Q: The target is the archaeal UPF0147 protein ENH28_04925: MTDEETKVEQICKVLSQLIEDTSVPRNIRRAAEEARTTLLNKGKDMGVRVSSAIYILEEISNDRNLPLHARTLIWNVSSELETIKI

The starting nanobody, numbered sequentially along its chain, is: EVQLVESGGRLVRTGGSLRLSCAASGLTYSPSVMSWFRQAPGKEREVVADILTDDPDTWHADFVKGRFTISRDNAKNTVYLQMNSLKPEDTAVYYCARLFLRGLKFSVHWGQGTQVTVSS

The two are predicted to dock like this:
Amino acid sequence: MTDEETKVEQICKVLSQLIEDTSVPRNIRRAAEEARTTLLNKGKDMGVRVSSAIYILEEISNDRNLPLHARTLIWNVSSELETIKI
Amino acid sequence: EVQLVESGGRLVRTGGSLRLSCAASGLTYSPSVMSWFRQAPGKEREVVADILTDDPDTWHADFVKGRFTISRDNAKNTVYLQMNSLKPEDTAVYYCARLFLRGLKFSVHWGQGTQVTVSS
């Protein structure tokens, strides 16, 4: 498994924490699920997978109803995605 | 450049208390979140508590609720984690993190971590 795929796997584990947290609003959890699905699509180029996931997460990061801990996880994930070489 | 230095981690007994400190230098004008994360051996890193830099709003994970309290001292640019009623399962490396925007990019500064060990 490549270093990039290993990072994607680790990032998806963090996204899963968000997806499973019922204290987080449904639109935020749905977006996290979409980002995870995009990242796991090995049929597409890594650059496309990463860029699409970042886009999804940026859209919800400005949501006024974003709980503080969800913001923390989204920022962590987005920052890690920025480190993936493509 | 922002630097985060954790301190206060040590060996304590079950039921004990400990205060972790995170001294920040180079804090800037952008809105940010200061967070404590922890990572126990063989486990995923997890968020323990969050605090906004310019609002008293805080959040604590359910597994520490009522036992841990995040706070800050803006005059010292320091964030604290007061840890009470410690349990062996609280054993972990505790990391301070600052989450901020650099332009349009999400960025995180990590501290080096401080070890907390809770013995029976």

A: All structures and binding outcomes here are computed predictions, not measurements.

Q: If the nanobody's V33I variant were made, would it lose grip on the target?

A: No, its predicted grip tightens. With valine at this CDR1 position, the nanobody has no reliable placement, whereas Ile33 rests against the target's Leu68, Arg71 and Trp75. The extra carbon probably fills out a nonpolar patch on that helix. This design becomes the parent sequence.

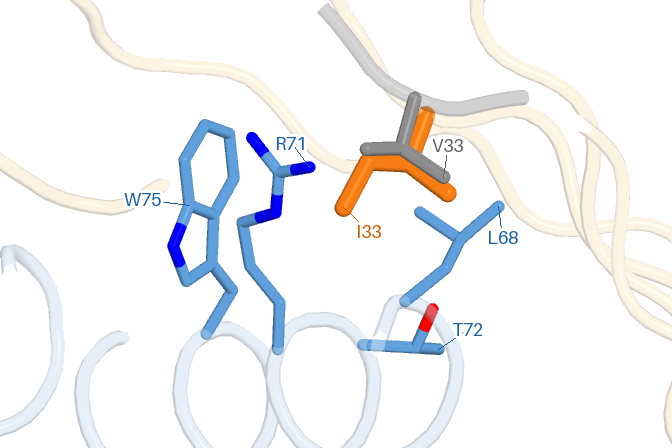
V33I, with the old side chain in gray, the new one in orange, and target residues Leu68, Arg71, Thr72 and Trp75 in blue. In every panel, a dashed line is a polar contact in that particular model; the text goes by what most predictions agree on, which may be fewer bonds.

Q: Would F106N bind less well than the parent sequence?

A: Yes, it is predicted to bind far less well. Phe106 in CDR3 lies against the target's Glu58, Ser61, Trp75, Ser78 and Ser79, and its backbone hydrogen-bonds to Glu82. With asparagine, no convincing complex emerges. A small polar amide probably cannot cover the surface that the ring does.

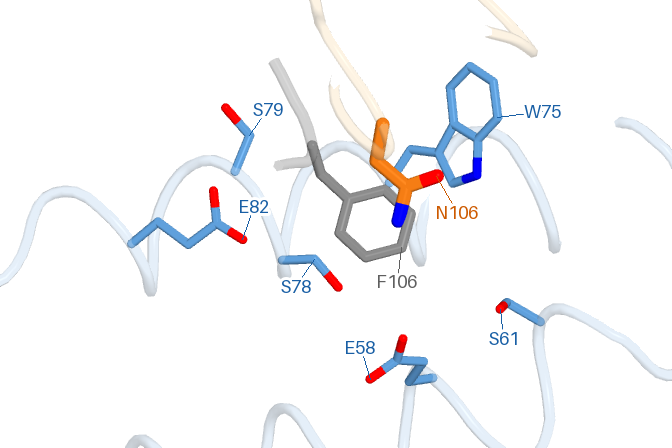
F106N beside target residues Glu58, Ser61, Trp75, Ser78, Ser79 and Glu82.

Q: Is the design with S35R and F106I worse at binding?

A: Yes, far worse in the prediction. Ser35 in CDR1 only grazes the target's Thr72, while Phe106 makes broad contact, and the variant has no dependable pose. Arginine may crowd the interface, or isoleucine may be a poor substitute for a flat ring, but their effects cannot be separated.

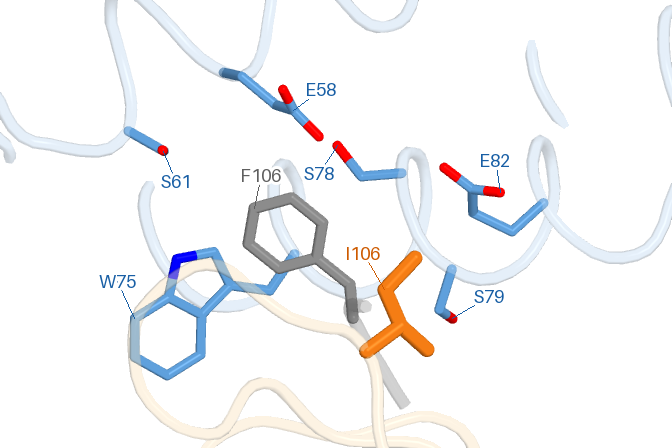
F106I beside target residues Glu58, Ser61, Trp75, Ser78, Ser79 and Glu82.

Q: Would L99E loosen the nanobody's grip?

A: Yes, the modelled grip loosens greatly. Leu99 in CDR3 nestles among the target's Thr72, Trp75 and Asn76, and glutamate leaves the placement uncertain. Burying a negative charge there without a positive partner is likely to be costly.

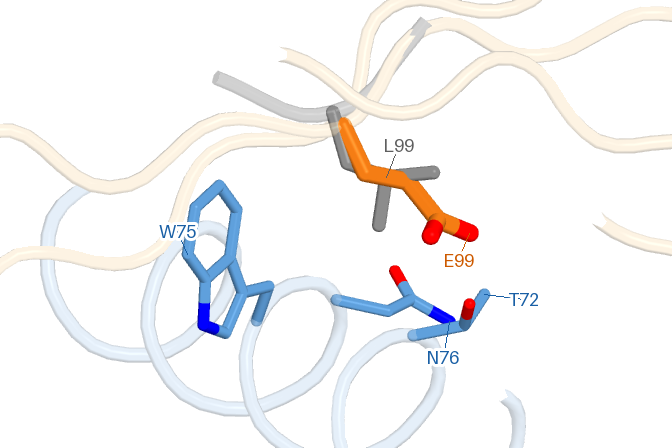
L99E laid onto the parent's pose, with target residues Thr72, Trp75 and Asn76.

Q: Would K105Q bind less well than the parent sequence?

A: Yes, it is expected to bind less well. Lys105 in CDR3 leans on the target's Glu82, and the glutamine variant finds no clear binding position. Losing a positive charge near that acid may matter, although the parent shows no salt bridge between them.

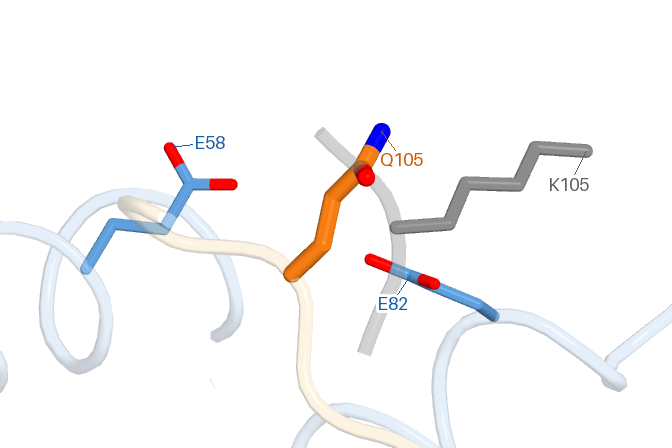
K105Q laid onto the parent's pose, with target residues Glu58 and Glu82.

Q: Is the design with D50H and L101F a worse binder?

A: Yes, it is predicted to be much worse. Asp50 in CDR2 touches the target's Leu68 and hydrogen-bonds to Thr72, while Leu101 in CDR3 rests on the target's Trp75. With both replaced, the nanobody cannot be placed reliably. Either ring might be too bulky, so neither substitution takes the blame alone.

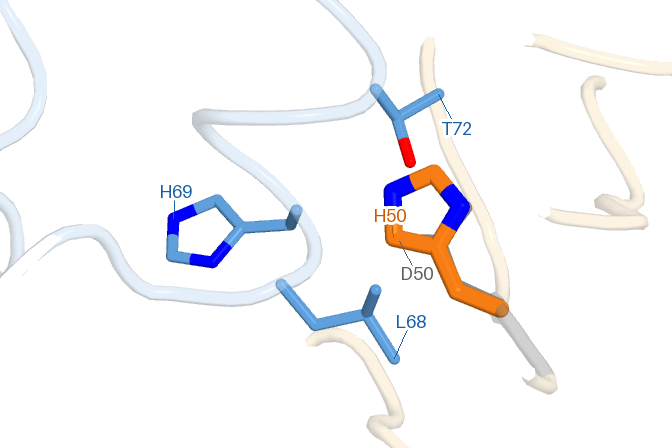
D50H laid onto the parent's pose, with target residues Leu68, His69 and Thr72.

Q: If S107T were made, would the nanobody lose grip?

A: Yes, its computed grip loosens. Ser107 in CDR3 just brushes the target's Ser79, and the threonine variant has no trustworthy pose. So faint a contact does not explain the loss, though the added branch might disturb the loop's shape.

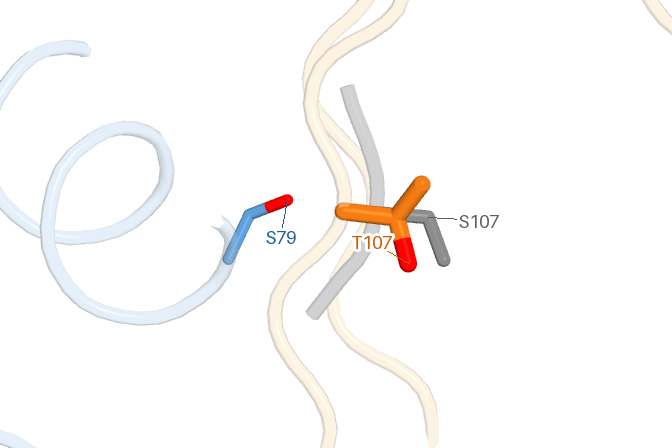
S107T laid onto the parent's pose, with target residue Ser79.

Q: Would W59V with S107R bind less well?

A: Yes, far less well, by prediction. Trp59 in CDR2 covers the target's Leu68 and His69 and hydrogen-bonds to the histidine, whereas Ser107 hardly meets the target. The variant yields no credible complex. Losing the large ring is a plausible cause, but the arginine could also contribute.

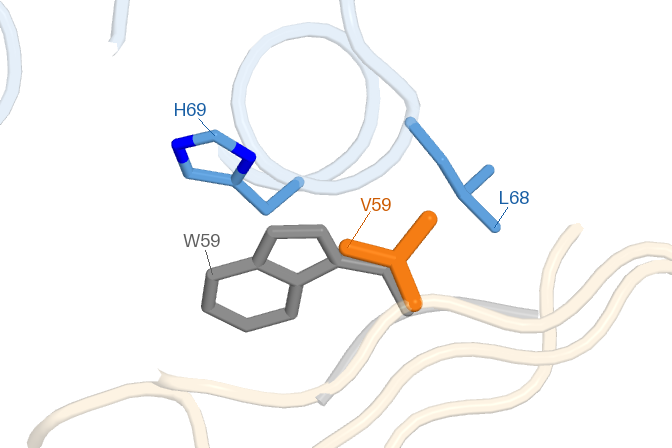
W59V laid onto the parent's pose, with target residues Leu68 and His69.

Q: Is W59S worse at binding than the parent sequence?

A: Yes, its modelled binding is far worse, and its position on the target is unresolved. This time the substitution stands alone. Serine can form hydrogen bonds, but it probably lacks both the reach to the target's His69 and the surface to cover Leu68.

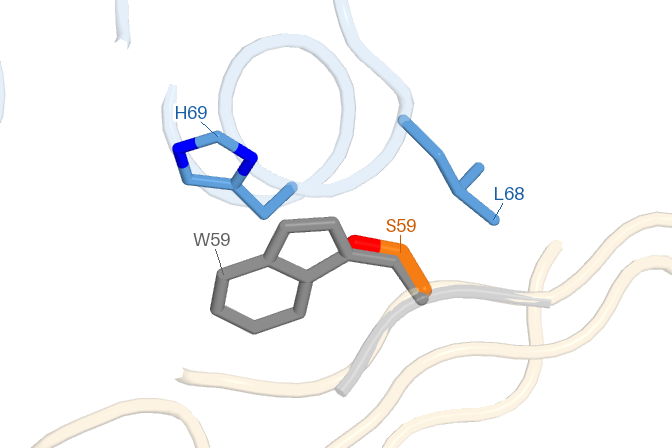
W59S laid onto the parent's pose, with target residues Leu68 and His69.

Q: Would I33E weaken the grip?

A: Yes, the predicted grip weakens sharply. Ile33 fits against the target's Leu68, Arg71 and Trp75, and glutamate gives no settled arrangement. An acid could in principle pair with that arginine, but isoleucine outranks both glutamate and valine, suggesting that this spot needs enough nonpolar bulk.

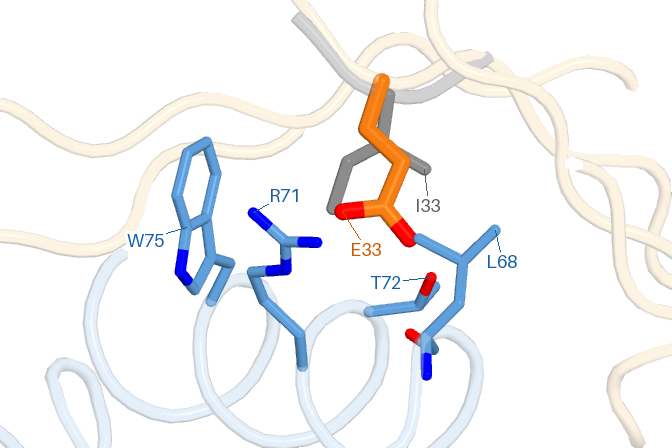
I33E laid onto the parent's pose, with target residues Leu68, Arg71, Thr72 and Trp75.

Q: Would D50N bind less well than the parent sequence?

A: Yes, it is computed to bind less well. Like Asp50, Asn50 sits against the target's Leu68 and Thr72 and hydrogen-bonds to the threonine, so the contacts do not account for the difference. The charged carboxylate may simply be the better hydrogen-bond acceptor.

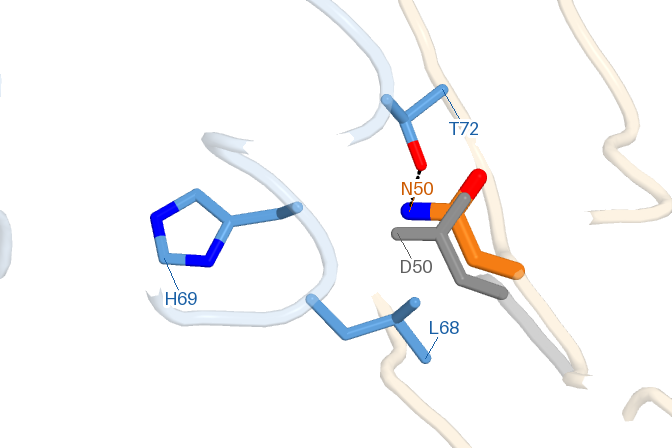
D50N beside target residues Leu68, His69 and Thr72.

Q: Is L101S worse at binding?

A: No, it is predicted to be better. Leu101 presses on the target's Trp75, which serine only skims. The nanobody's Phe106 also loses its contact with the target's Ser79 and its backbone hydrogen bond to Glu82. These losses do not explain a gain, though a small residue may suit the loop better. L101S joins V33I in the parent sequence.

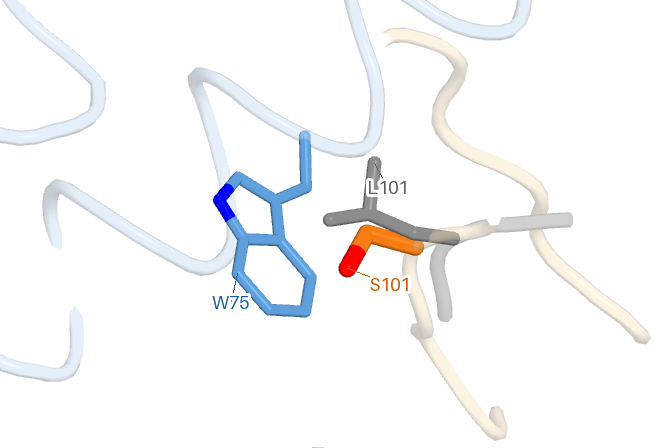
L101S beside target residue Trp75.

Q: If D57T and V108T were made together, would the nanobody lose grip?

A: No, its modelled grip becomes much tighter. Position 57 in CDR2 grazes the target's Leu68 both before and after. In CDR3, Val108 rests against the target's Asn76, whereas Thr108 hydrogen-bonds to both Asn76 and Ser79. The nanobody's Ser101, Leu104 and Phe106 also gain packing against the target's Trp75, Glu58 and Ser79, respectively.

Threonine keeps valine's branched shape while offering a hydroxyl to a polar stretch of helix. That is a plausible source of the gain, but neither substitution appears alone, so the credit stays with the pair. Both enter the parent sequence.

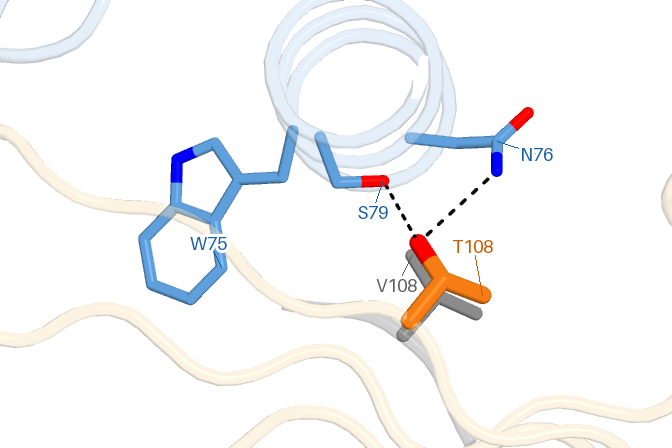
V108T beside target residues Trp75, Asn76 and Ser79.

Q: Would S101L with F106N bind less well than this parent sequence?

A: Yes, it is expected to bind far less well. In the parent, Ser101 and Phe106 both meet the target's Trp75, and Phe106 also engages Ser78, Ser79 and Glu82. Neither replacement keeps a consistent hold on the target, and Leu104 comes away from the target's Glu58. This agrees with the earlier F106N result, though restoring leucine may add to the loss.

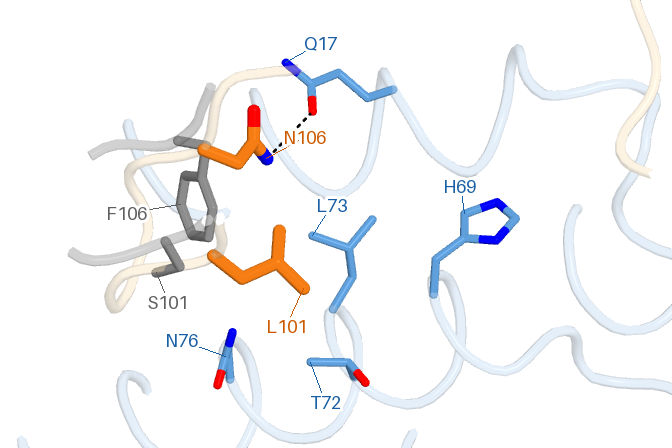
F106N and S101L, with the old binder laid onto the new pose beside target residues Gln17, His69, Thr72, Leu73 and Asn76.

Q: Is L99P worse at binding?

A: Yes, its predicted binding is far worse. Leu99 contacts the target's Thr72, Trp75 and Asn76, of which proline keeps only Trp75. The nanobody's Ile33 and Ser101 lose their packing against that tryptophan, as does Leu104 against the target's Glu58.

New contacts do form: the nanobody's Lys105 and Phe106 meet the target's Glu82 and Glu58, respectively, and its Ser107 makes a backbone hydrogen bond to Trp75. Proline's rigid ring probably pushes CDR3 into a less favorable shape.

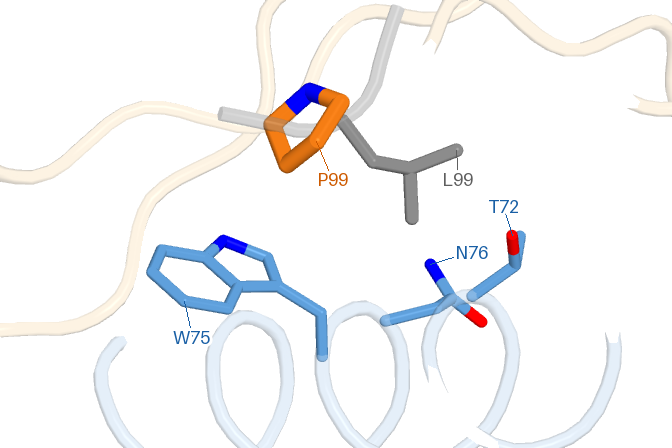
L99P beside target residues Thr72, Trp75 and Asn76.

Q: Would L104A loosen the grip?

A: No, the computed grip stays about the same. Leu104 in CDR3 lies against the target's Glu58, while alanine only brushes Glu58 and Glu82. Leucine's contact with that charged side chain apparently adds little. The parent sequence keeps Leu104.

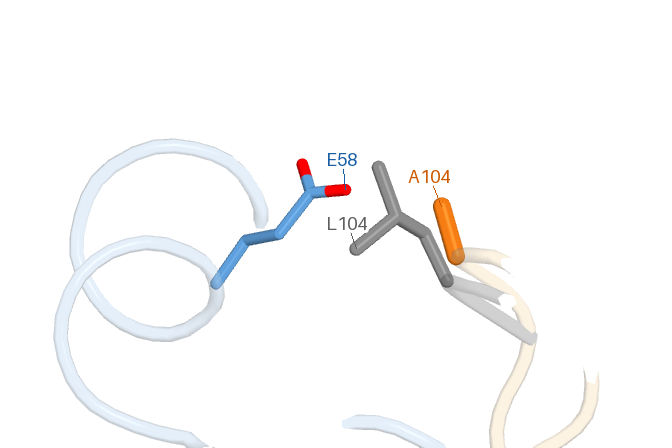
L104A beside target residue Glu58.

Q: Which design is best overall?

A: The one carrying V33I, D57T, L101S and V108T. It is predicted to bind far better than the start, with a confidently modelled interface. Its sequence is: EVQLVESGGRLVRTGGSLRLSCAASGLTYSPSIMSWFRQAPGKEREVVADILTDDPTTWHADFVKGRFTISRDNAKNTVYLQMNSLKPEDTAVYYCARLFSRGLKFSTHWGQGTQVTVSS

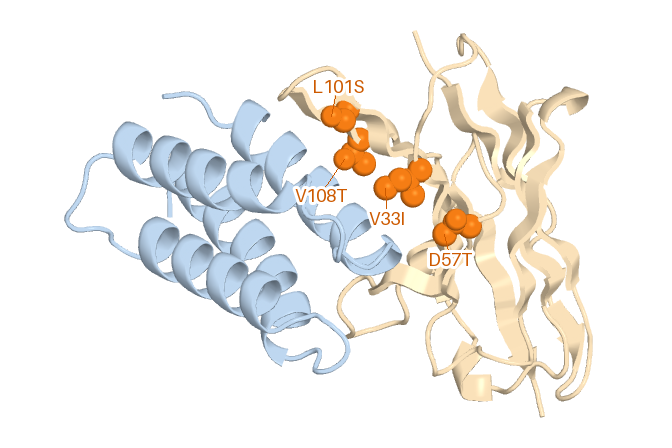
The whole final complex, with the target in pale blue, the binder in pale orange, and side chains that differ from the start as orange spheres.

Q: What does this target want from a binder?

A: The predictions favor nonpolar cover for the target's helical face around Leu68, Thr72 and Trp75. On the nanobody, that means isoleucine at 33, leucine at 99, and large aromatic rings at Trp59 and Phe106. Its Phe37 and Leu52 add packing, its Glu44 forms a salt bridge with the target's Lys13, and its Arg45 makes a backbone hydrogen bond to the target's Gln17, although no design varies these positions.

They also favor compact hydrogen-bonding partners for the helix's polar residues: Asp50 for the target's Thr72, and Thr108, seen only together with Thr57, for the target's Asn76 and Ser79. Within CDR3, serine is preferred at 101 and 107 and lysine at 105, while 104 accepts leucine or alanine.

They disfavor acids at 33 or 99, proline at 99, small polar replacements for the rings at 59 and 106, and even a neutral amide in place of Asp50.